# Editing a minibinder against a DUF523 protein

Our target was a bacterial DUF523 domain-containing protein.

Target sequence: MQALGAEGRALAFCPEVAGGLPTPRPPAERQGERVVTESGLDVTAEFDRGAALALALCQQQDIRFALLKEGSPSCGSGRIYNGRFEGVSLAGEGKTTALLRRHGIAVFSEDQLPELASALALAACGSV

Starting binder: SEYEELAELFRAFADHPDDPDGLPAILIRKASASILREFIDRFRAVRESGGSAREAVEQLDAQ

Folding the sequences together gives this model.
């Protein structure tokens, strides 16, 4: 688990590593509520644990915004791969994205950086 | 500083954009929108020129 930043404004987190997956690790894709590797290994528990740890950290640190990598079975914010290992993506969310959004955390991808900046600006305005 | 904190996080996020072992998340409690827009502009410029995000952040740090 990554150490928190000294001032606590933002921090890096990898749900897959936090959930117990190695670095490097085999490709995995979502199949409904399950996540499986290309070789067929079921890694759902690790992905669910990582998602839960991400949420717990956000709640502990009052984090309301997240920038997550698109297309990941953990972090995809608008697209995930189809679970057939064909290089084909479809509309969907990763497990971490889904959990964070259910709890009111705004999730953006690297394709939505202007939207993230606008959301942060609006939140700062409302705190006056 | 917030600039240095964000630069470090964006560098880590960007160093391996297509690497499945990359760092998939930056969790943000608060950040200056103007500083974030500066990083967005630099990130996009570097990607459009074919350079790495690490190179772009290193150029910012040299200033």
């Amino acid at each position: 688990m990554q150490a928190l930043g000294a001032e606590g404004r933002a921090l890096a987190f990898c749900p897959e590593v936090a959930g117990g997956l190695p670095t490097p690790r085999p490709p995995a894709e979502r199949q409904g509520e399950r996540v499986v590797t290309e070789s067929g290994l079921d890694v759902t528990a690790e992905f669910d644990r990582g998602a839960a740890l991400a949420l717990a950290l956000c709640q502990q640190q009052d984090i309301r915004f997240a920038l997550l990598k698109e297309g990941s079975p953990s972090c995809g914010s608008g697209r995930i791969y189809n679970g057939r290992f064909e290089g084909v993506s479809l509309a969907g969310e990763g497990k971490t994205t889904a959990l964070l959004r259910r709890h009111g955390i705004a999730v953006f991808s690297e394709d939505q950086l202007p939207e993230l900046a606008s959301a942060l600006a609006l939140a700062a305005c409302g705190s006056v | 500083s917030e600039y240095e904190e964000l630069a470090e996080l964006f560098r880590a996020f960007a160093d391996h954009p297509d690497d499945p072992d990359g760092l998939p998340a930056i969790l943000i409690r608060k950040a200056s929108a103007s500083i974030l827009r500066e990083f967005i502009d630099r990130f996009r410029a570097v990607r459009e020129s074919g350079g790495s995000a690490r190179e772009a952040v290193e150029q910012l740090d040299a200033q």

All structures here were predicted, and effects on binding were computed from them rather than measured.

## The binder's strand and its surroundings

Our first candidate combined P24V, in the binder's strand, with A31V, in the following loop. It underperformed the starting design in silico. The original residues had only grazed target Leu67 and Leu120, respectively, and the candidate could not be placed reliably, so contacts offered no explanation.

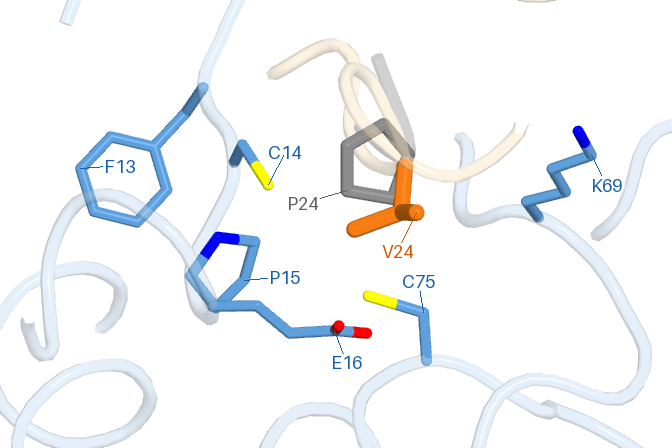
P24V near target Cys14, Pro15 and Cys75, with the old side chain gray, the new one orange and target residues blue. Throughout, dashed lines are the polar contacts of just the one model drawn; the description keeps to bonds found in a majority of the models.

Next came L6P in the first helix and R44E in the second, which together also underperformed. Binder Leu6 had brushed target Ala10, while binder Arg44 had no steady partner. No trustworthy pose emerged. Proline may have disrupted the helix, but neither edit was tested alone.

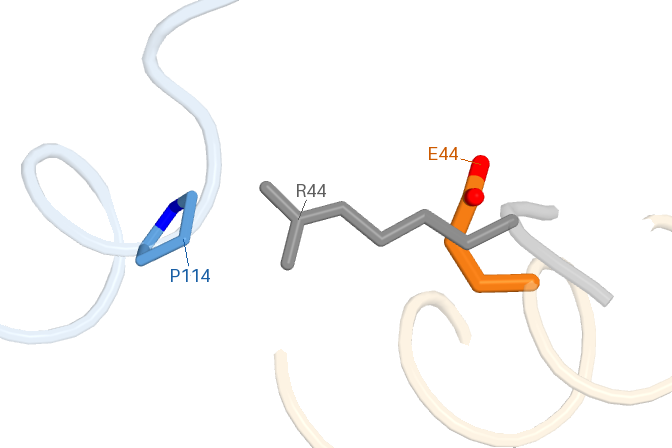
R44E near target Pro114, with the candidate laid onto the earlier pose.

K30E, in the loop after the strand, outperformed the start in silico and became the baseline. Like lysine, glutamate lay against target Arg9 and shared a backbone hydrogen bond with it, but a negative charge probably suited that positive neighbor better. The pose also shifted, bringing binder Tyr3 onto target Leu113, Pro114 and Ala117.

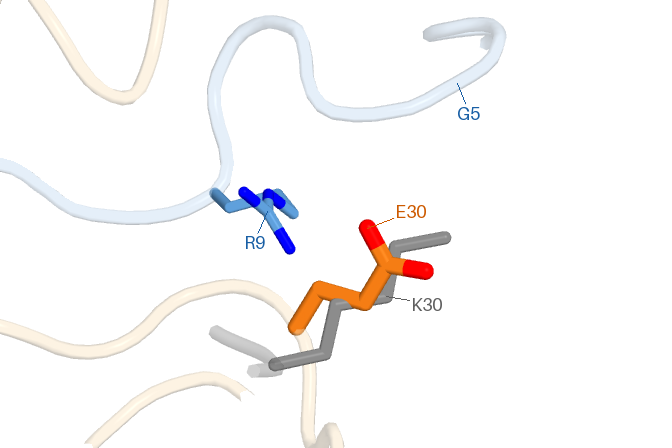
K30E beside target Gly5 and Arg9.

Adding P17A, in the loop before the strand, made the design underperform by a wide margin. Proline's backbone hydrogen bond with target Arg25 disappeared, alanine found no lasting partner, and binder Tyr3 lost its new packing. Alanine can make the same backbone bond, so proline's contribution was perhaps to hold the loop in shape.

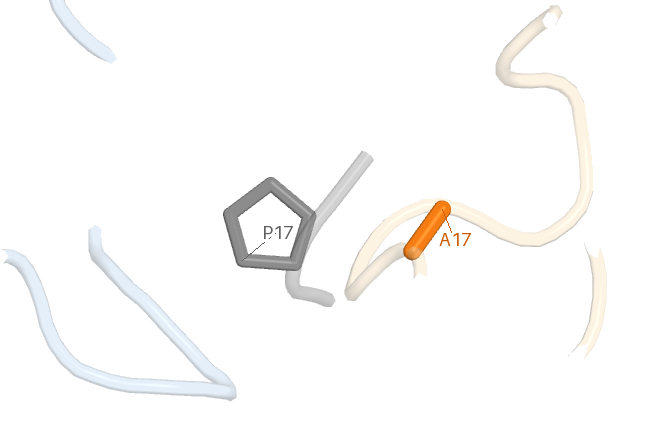
P17A, with the old binder laid onto the new pose and no target residue close enough to draw.

Back in the strand, P24E underperformed the baseline. Glutamate kept proline's contacts with target Cys14, Cys75 and Lys69, adding a salt bridge to target Arg25 and a hydrogen bond to Ser72. Why wasn't that enough? Its charge sat near target Glu16, and the shifted pose dislodged binder Tyr3; either could have outweighed the gains.

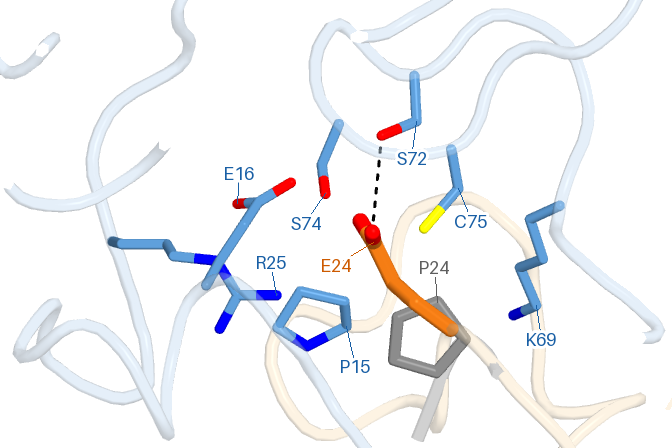
P24E among target Glu16, Arg25, Lys69 and Ser72.

## Around target Arg9 and Ala12

With Q63M, at the binder's C-terminus, the candidate greatly underperformed in silico. Glutamine had only skimmed target Arg9, and the methionine version had no dependable pose. So faint a contact did not explain the loss.

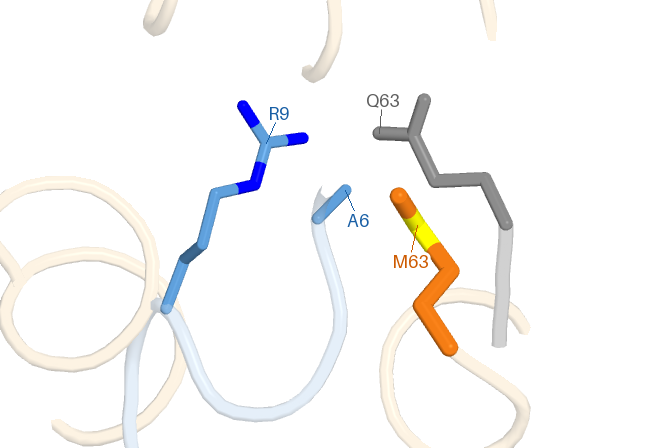
Q63M near target Ala6 and Arg9, with the candidate laid onto the earlier pose.

The next candidate paired L23F, just before the strand, with A33P, in the second helix. It outperformed the baseline, and both edits were carried forward alongside K30E. Leucine had rested on target Ala12; the larger aromatic ring reached Phe13 too. Binder position 33 still only grazed target Ala124, while binder Arg54 gained packing and a hydrogen bond at target Ala12. Broader nonpolar contact plausibly helped, though neither edit could claim the credit alone.

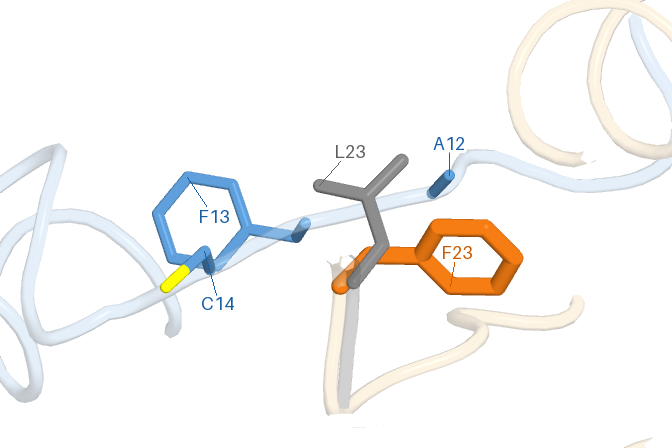
L23F beside target Ala12, Phe13 and Cys14.

R29T, just after the strand, came with R54E, in the third helix, and the pair underperformed heavily. Threonine kept the backbone bond to target Arg9 but lost arginine's packing there and its bond to target Gln61, engaging Gly8 and Ile63 instead. Binder Glu54 left target Ala12 for Val17 and Thr23. The binder's first helix also shed contacts as the pose moved, so the cost may have been spread widely.

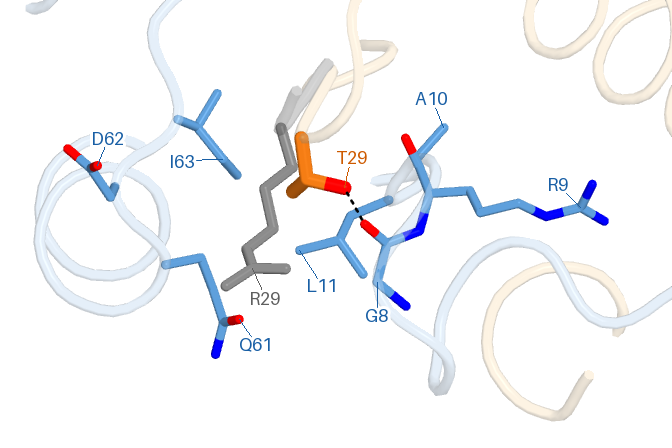
R29T among target Gly8, Arg9, Gln61 and Ile63.

In the second helix, I35F fell far short, underperforming the baseline in silico. Isoleucine had leaned on target Arg9, whereas phenylalanine met Ala10. Elsewhere, binder Phe10 lost target Leu68, and binder Arg11 lost its salt bridge to target Glu110. The ring was perhaps too bulky to fit without disturbing those contacts.

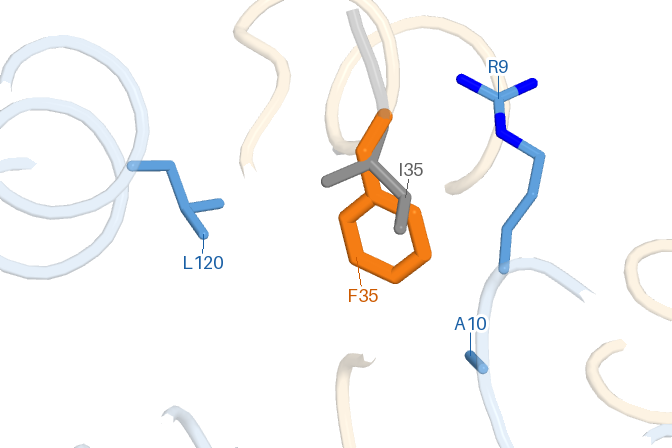
I35F near target Arg9, Ala10 and Leu120.

## The loop beside the target's C-terminal helix

Combining the loop edit A31M with R54E gave a candidate that underperformed severely. Alanine had nestled against target Ala123 and Ala124; in a shifted pose, methionine lay on target Arg9 and Ala10. Binder Glu54 lost arginine's hold on target Ala12 and found no replacement. Either edit might have been responsible.

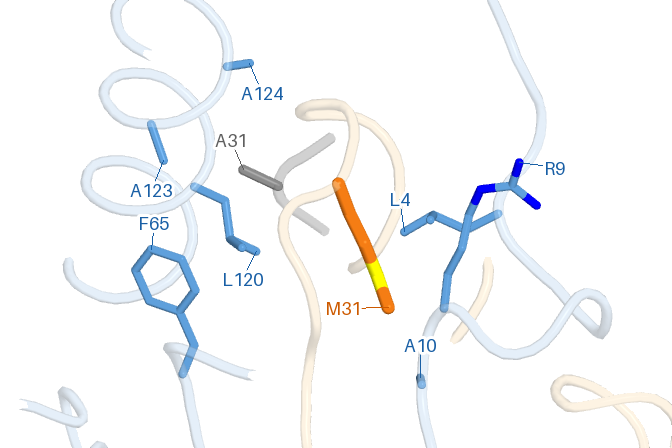
A31M among target Arg9, Ala10, Ala123 and Ala124.

I28F in the strand, together with A31I, underperformed in silico. Phenylalanine kept the contacts with target Phe65 and added a backbone bond to Arg64, but traded target Leu116 for Ala10. Binder Ile31 scarcely reached target Ala124, and binder Tyr3 and Leu6 slipped off target Leu113. The combined bulk may have displaced the binder.

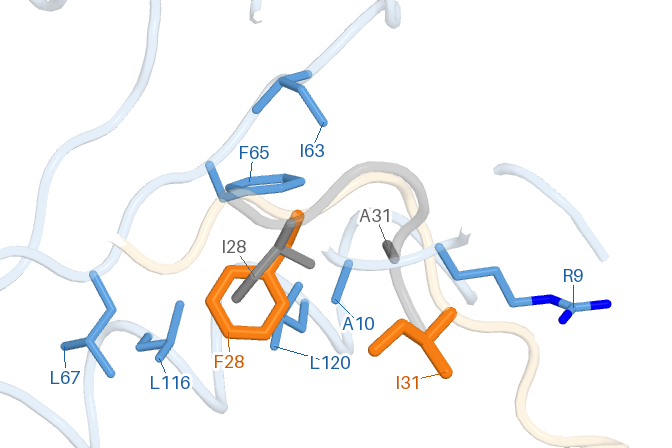
I28F and A31I, with target Ala10, Phe65, Leu116 and Leu120.

What about A31N alone? It underperformed as well. Asparagine retained target Ala123 and exchanged Ala124 for Phe65, while binder Arg11 lost its bridge to target Glu110. A preference for a small side chain would fit all the replacements tried here.

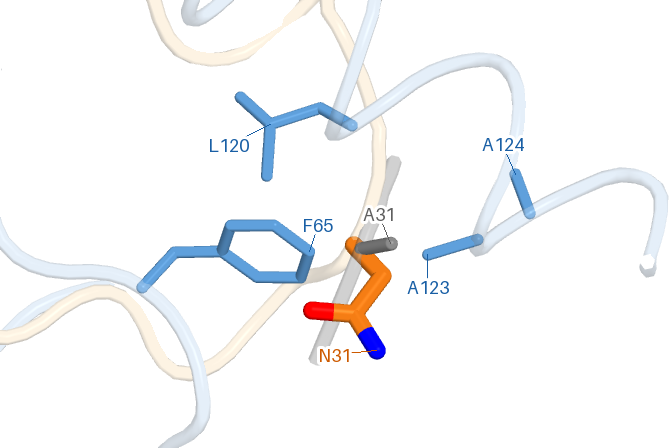
A31N beside target Phe65, Ala123 and Ala124.

## The binder's helical faces

F39Q, in the second helix, greatly underperformed the baseline. Phenylalanine had covered target Ala10, but glutamine made no persistent contact, and the shifted binder lost first-helix packing on target Leu113 and Glu110. A flexible polar side chain apparently could not supply the ring's nonpolar support.

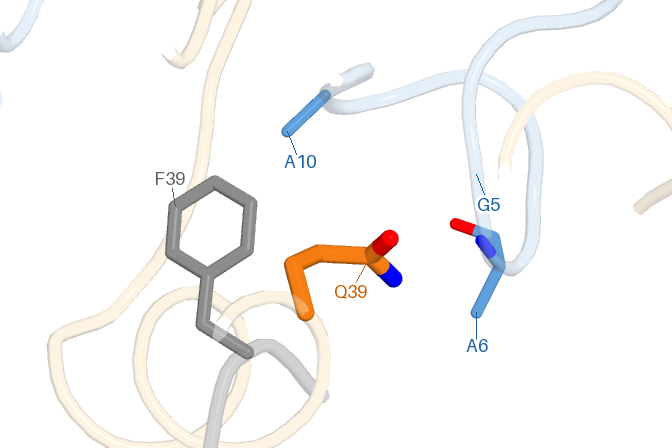
F39Q near target Gly5, Ala6 and Ala10, with the old binder laid onto the new pose.

In the first helix, Y3Q likewise underperformed by a large margin in silico. Tyrosine had spanned target Leu113, Pro114 and Ala117; glutamine touched only Ser118. Binder Leu6 and Phe10 found new partners as the pose moved, but that largely nonpolar patch seemed better served by a broad ring.

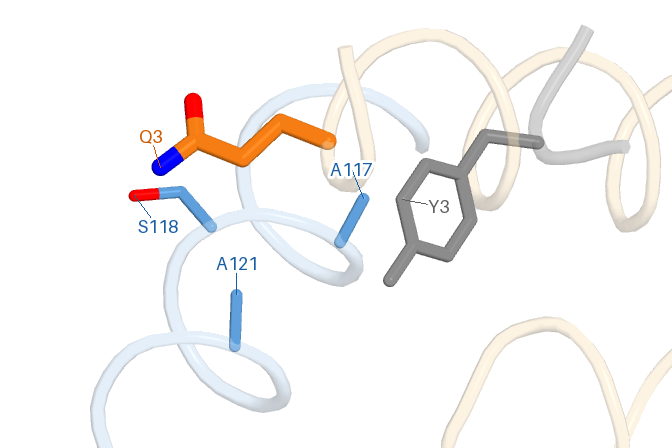
Y3Q near target Ala117, Ser118 and Ala121, with the old binder laid onto the new pose.

## The entrance to the strand

F23Y added just a hydroxyl to the loop's ring, and the candidate underperformed. Tyrosine still lay on target Ala12 and Phe13, but binder Arg54 lost target Ala12, and binder Pro17 stopped packing against target Arg25. The polar group may have unsettled its surroundings.

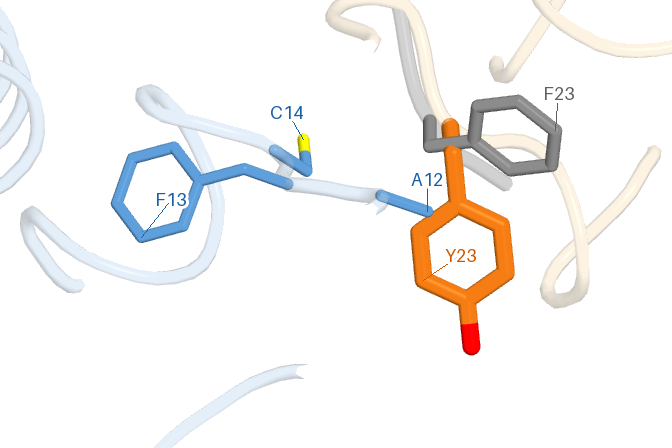
F23Y beside target Ala12, Phe13 and Cys14.

Next door in the strand, P24L outperformed the baseline in silico and was kept. Leucine preserved proline's packing on target Cys14, Pro15 and Cys75 and extended it to Glu16 and Lys69. The backbone bond to target Lys69 was joined by one to Phe13, plausibly because leucine has the amide hydrogen that proline lacks. Glutamate and valine have it too, so a long, uncharged side chain probably also mattered, although valine was never tested alone.

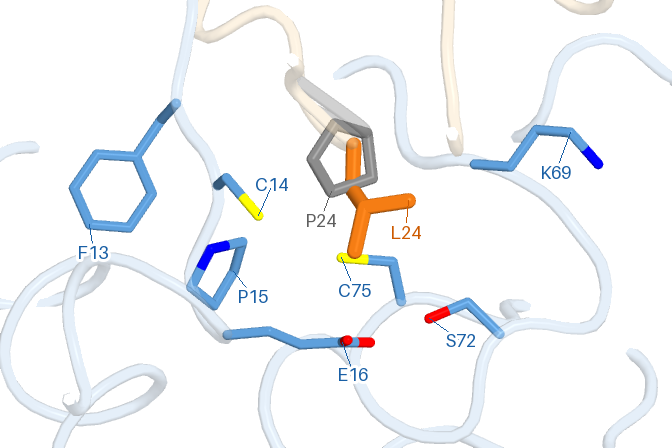
P24L among target Phe13, Cys14, Pro15, Glu16, Lys69 and Cys75.

## The whole interface

That candidate was the best overall. Carrying L23F, P24L, K30E and A33P, it far outperformed the start in silico, with a confidently predicted interface.

Final binder: SEYEELAELFRAFADHPDDPDGFLAILIREASPSILREFIDRFRAVRESGGSAREAVEQLDAQ

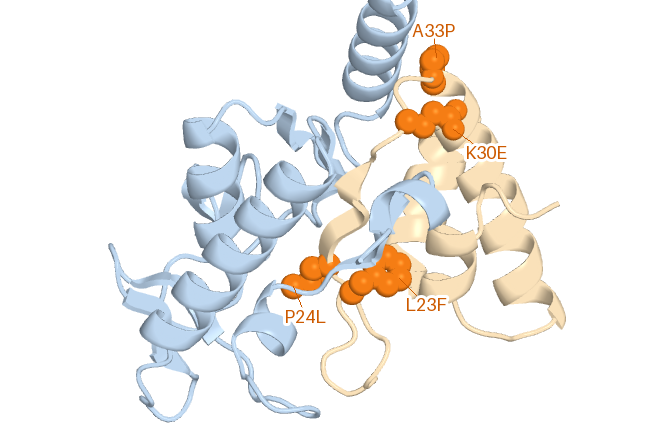
The final complex, with the target pale blue, the binder pale orange and side chains differing from the start as orange spheres.

So what did the predictions favor? At the center was a binder strand, Leu24 to Ile28, whose backbone bonded to target Leu11, Phe13, Phe65, Leu67 and Lys69 while its nonpolar side chains packed alongside. Around it, they favored aromatic rings on nonpolar patches: binder Tyr3 at target Leu113, binder Phe23 at target Ala12 and Phe13, and binder Phe39 at target Ala10.

Charges were complementary, with binder Glu30 and Glu38 meeting target Arg9, and binder Arg11 meeting target Glu110 and Asp111. The binder also did best keeping rigid Pro17, small Ala31 and aliphatic Ile35, and possibly Arg29 and Arg54, which were only changed in paired edits.

On the binder, the predictions argued against a negative charge at position 24, a hydroxyl on the ring at 23, extra bulk at 31 or 35, and glutamine in place of the rings at 3 and 39.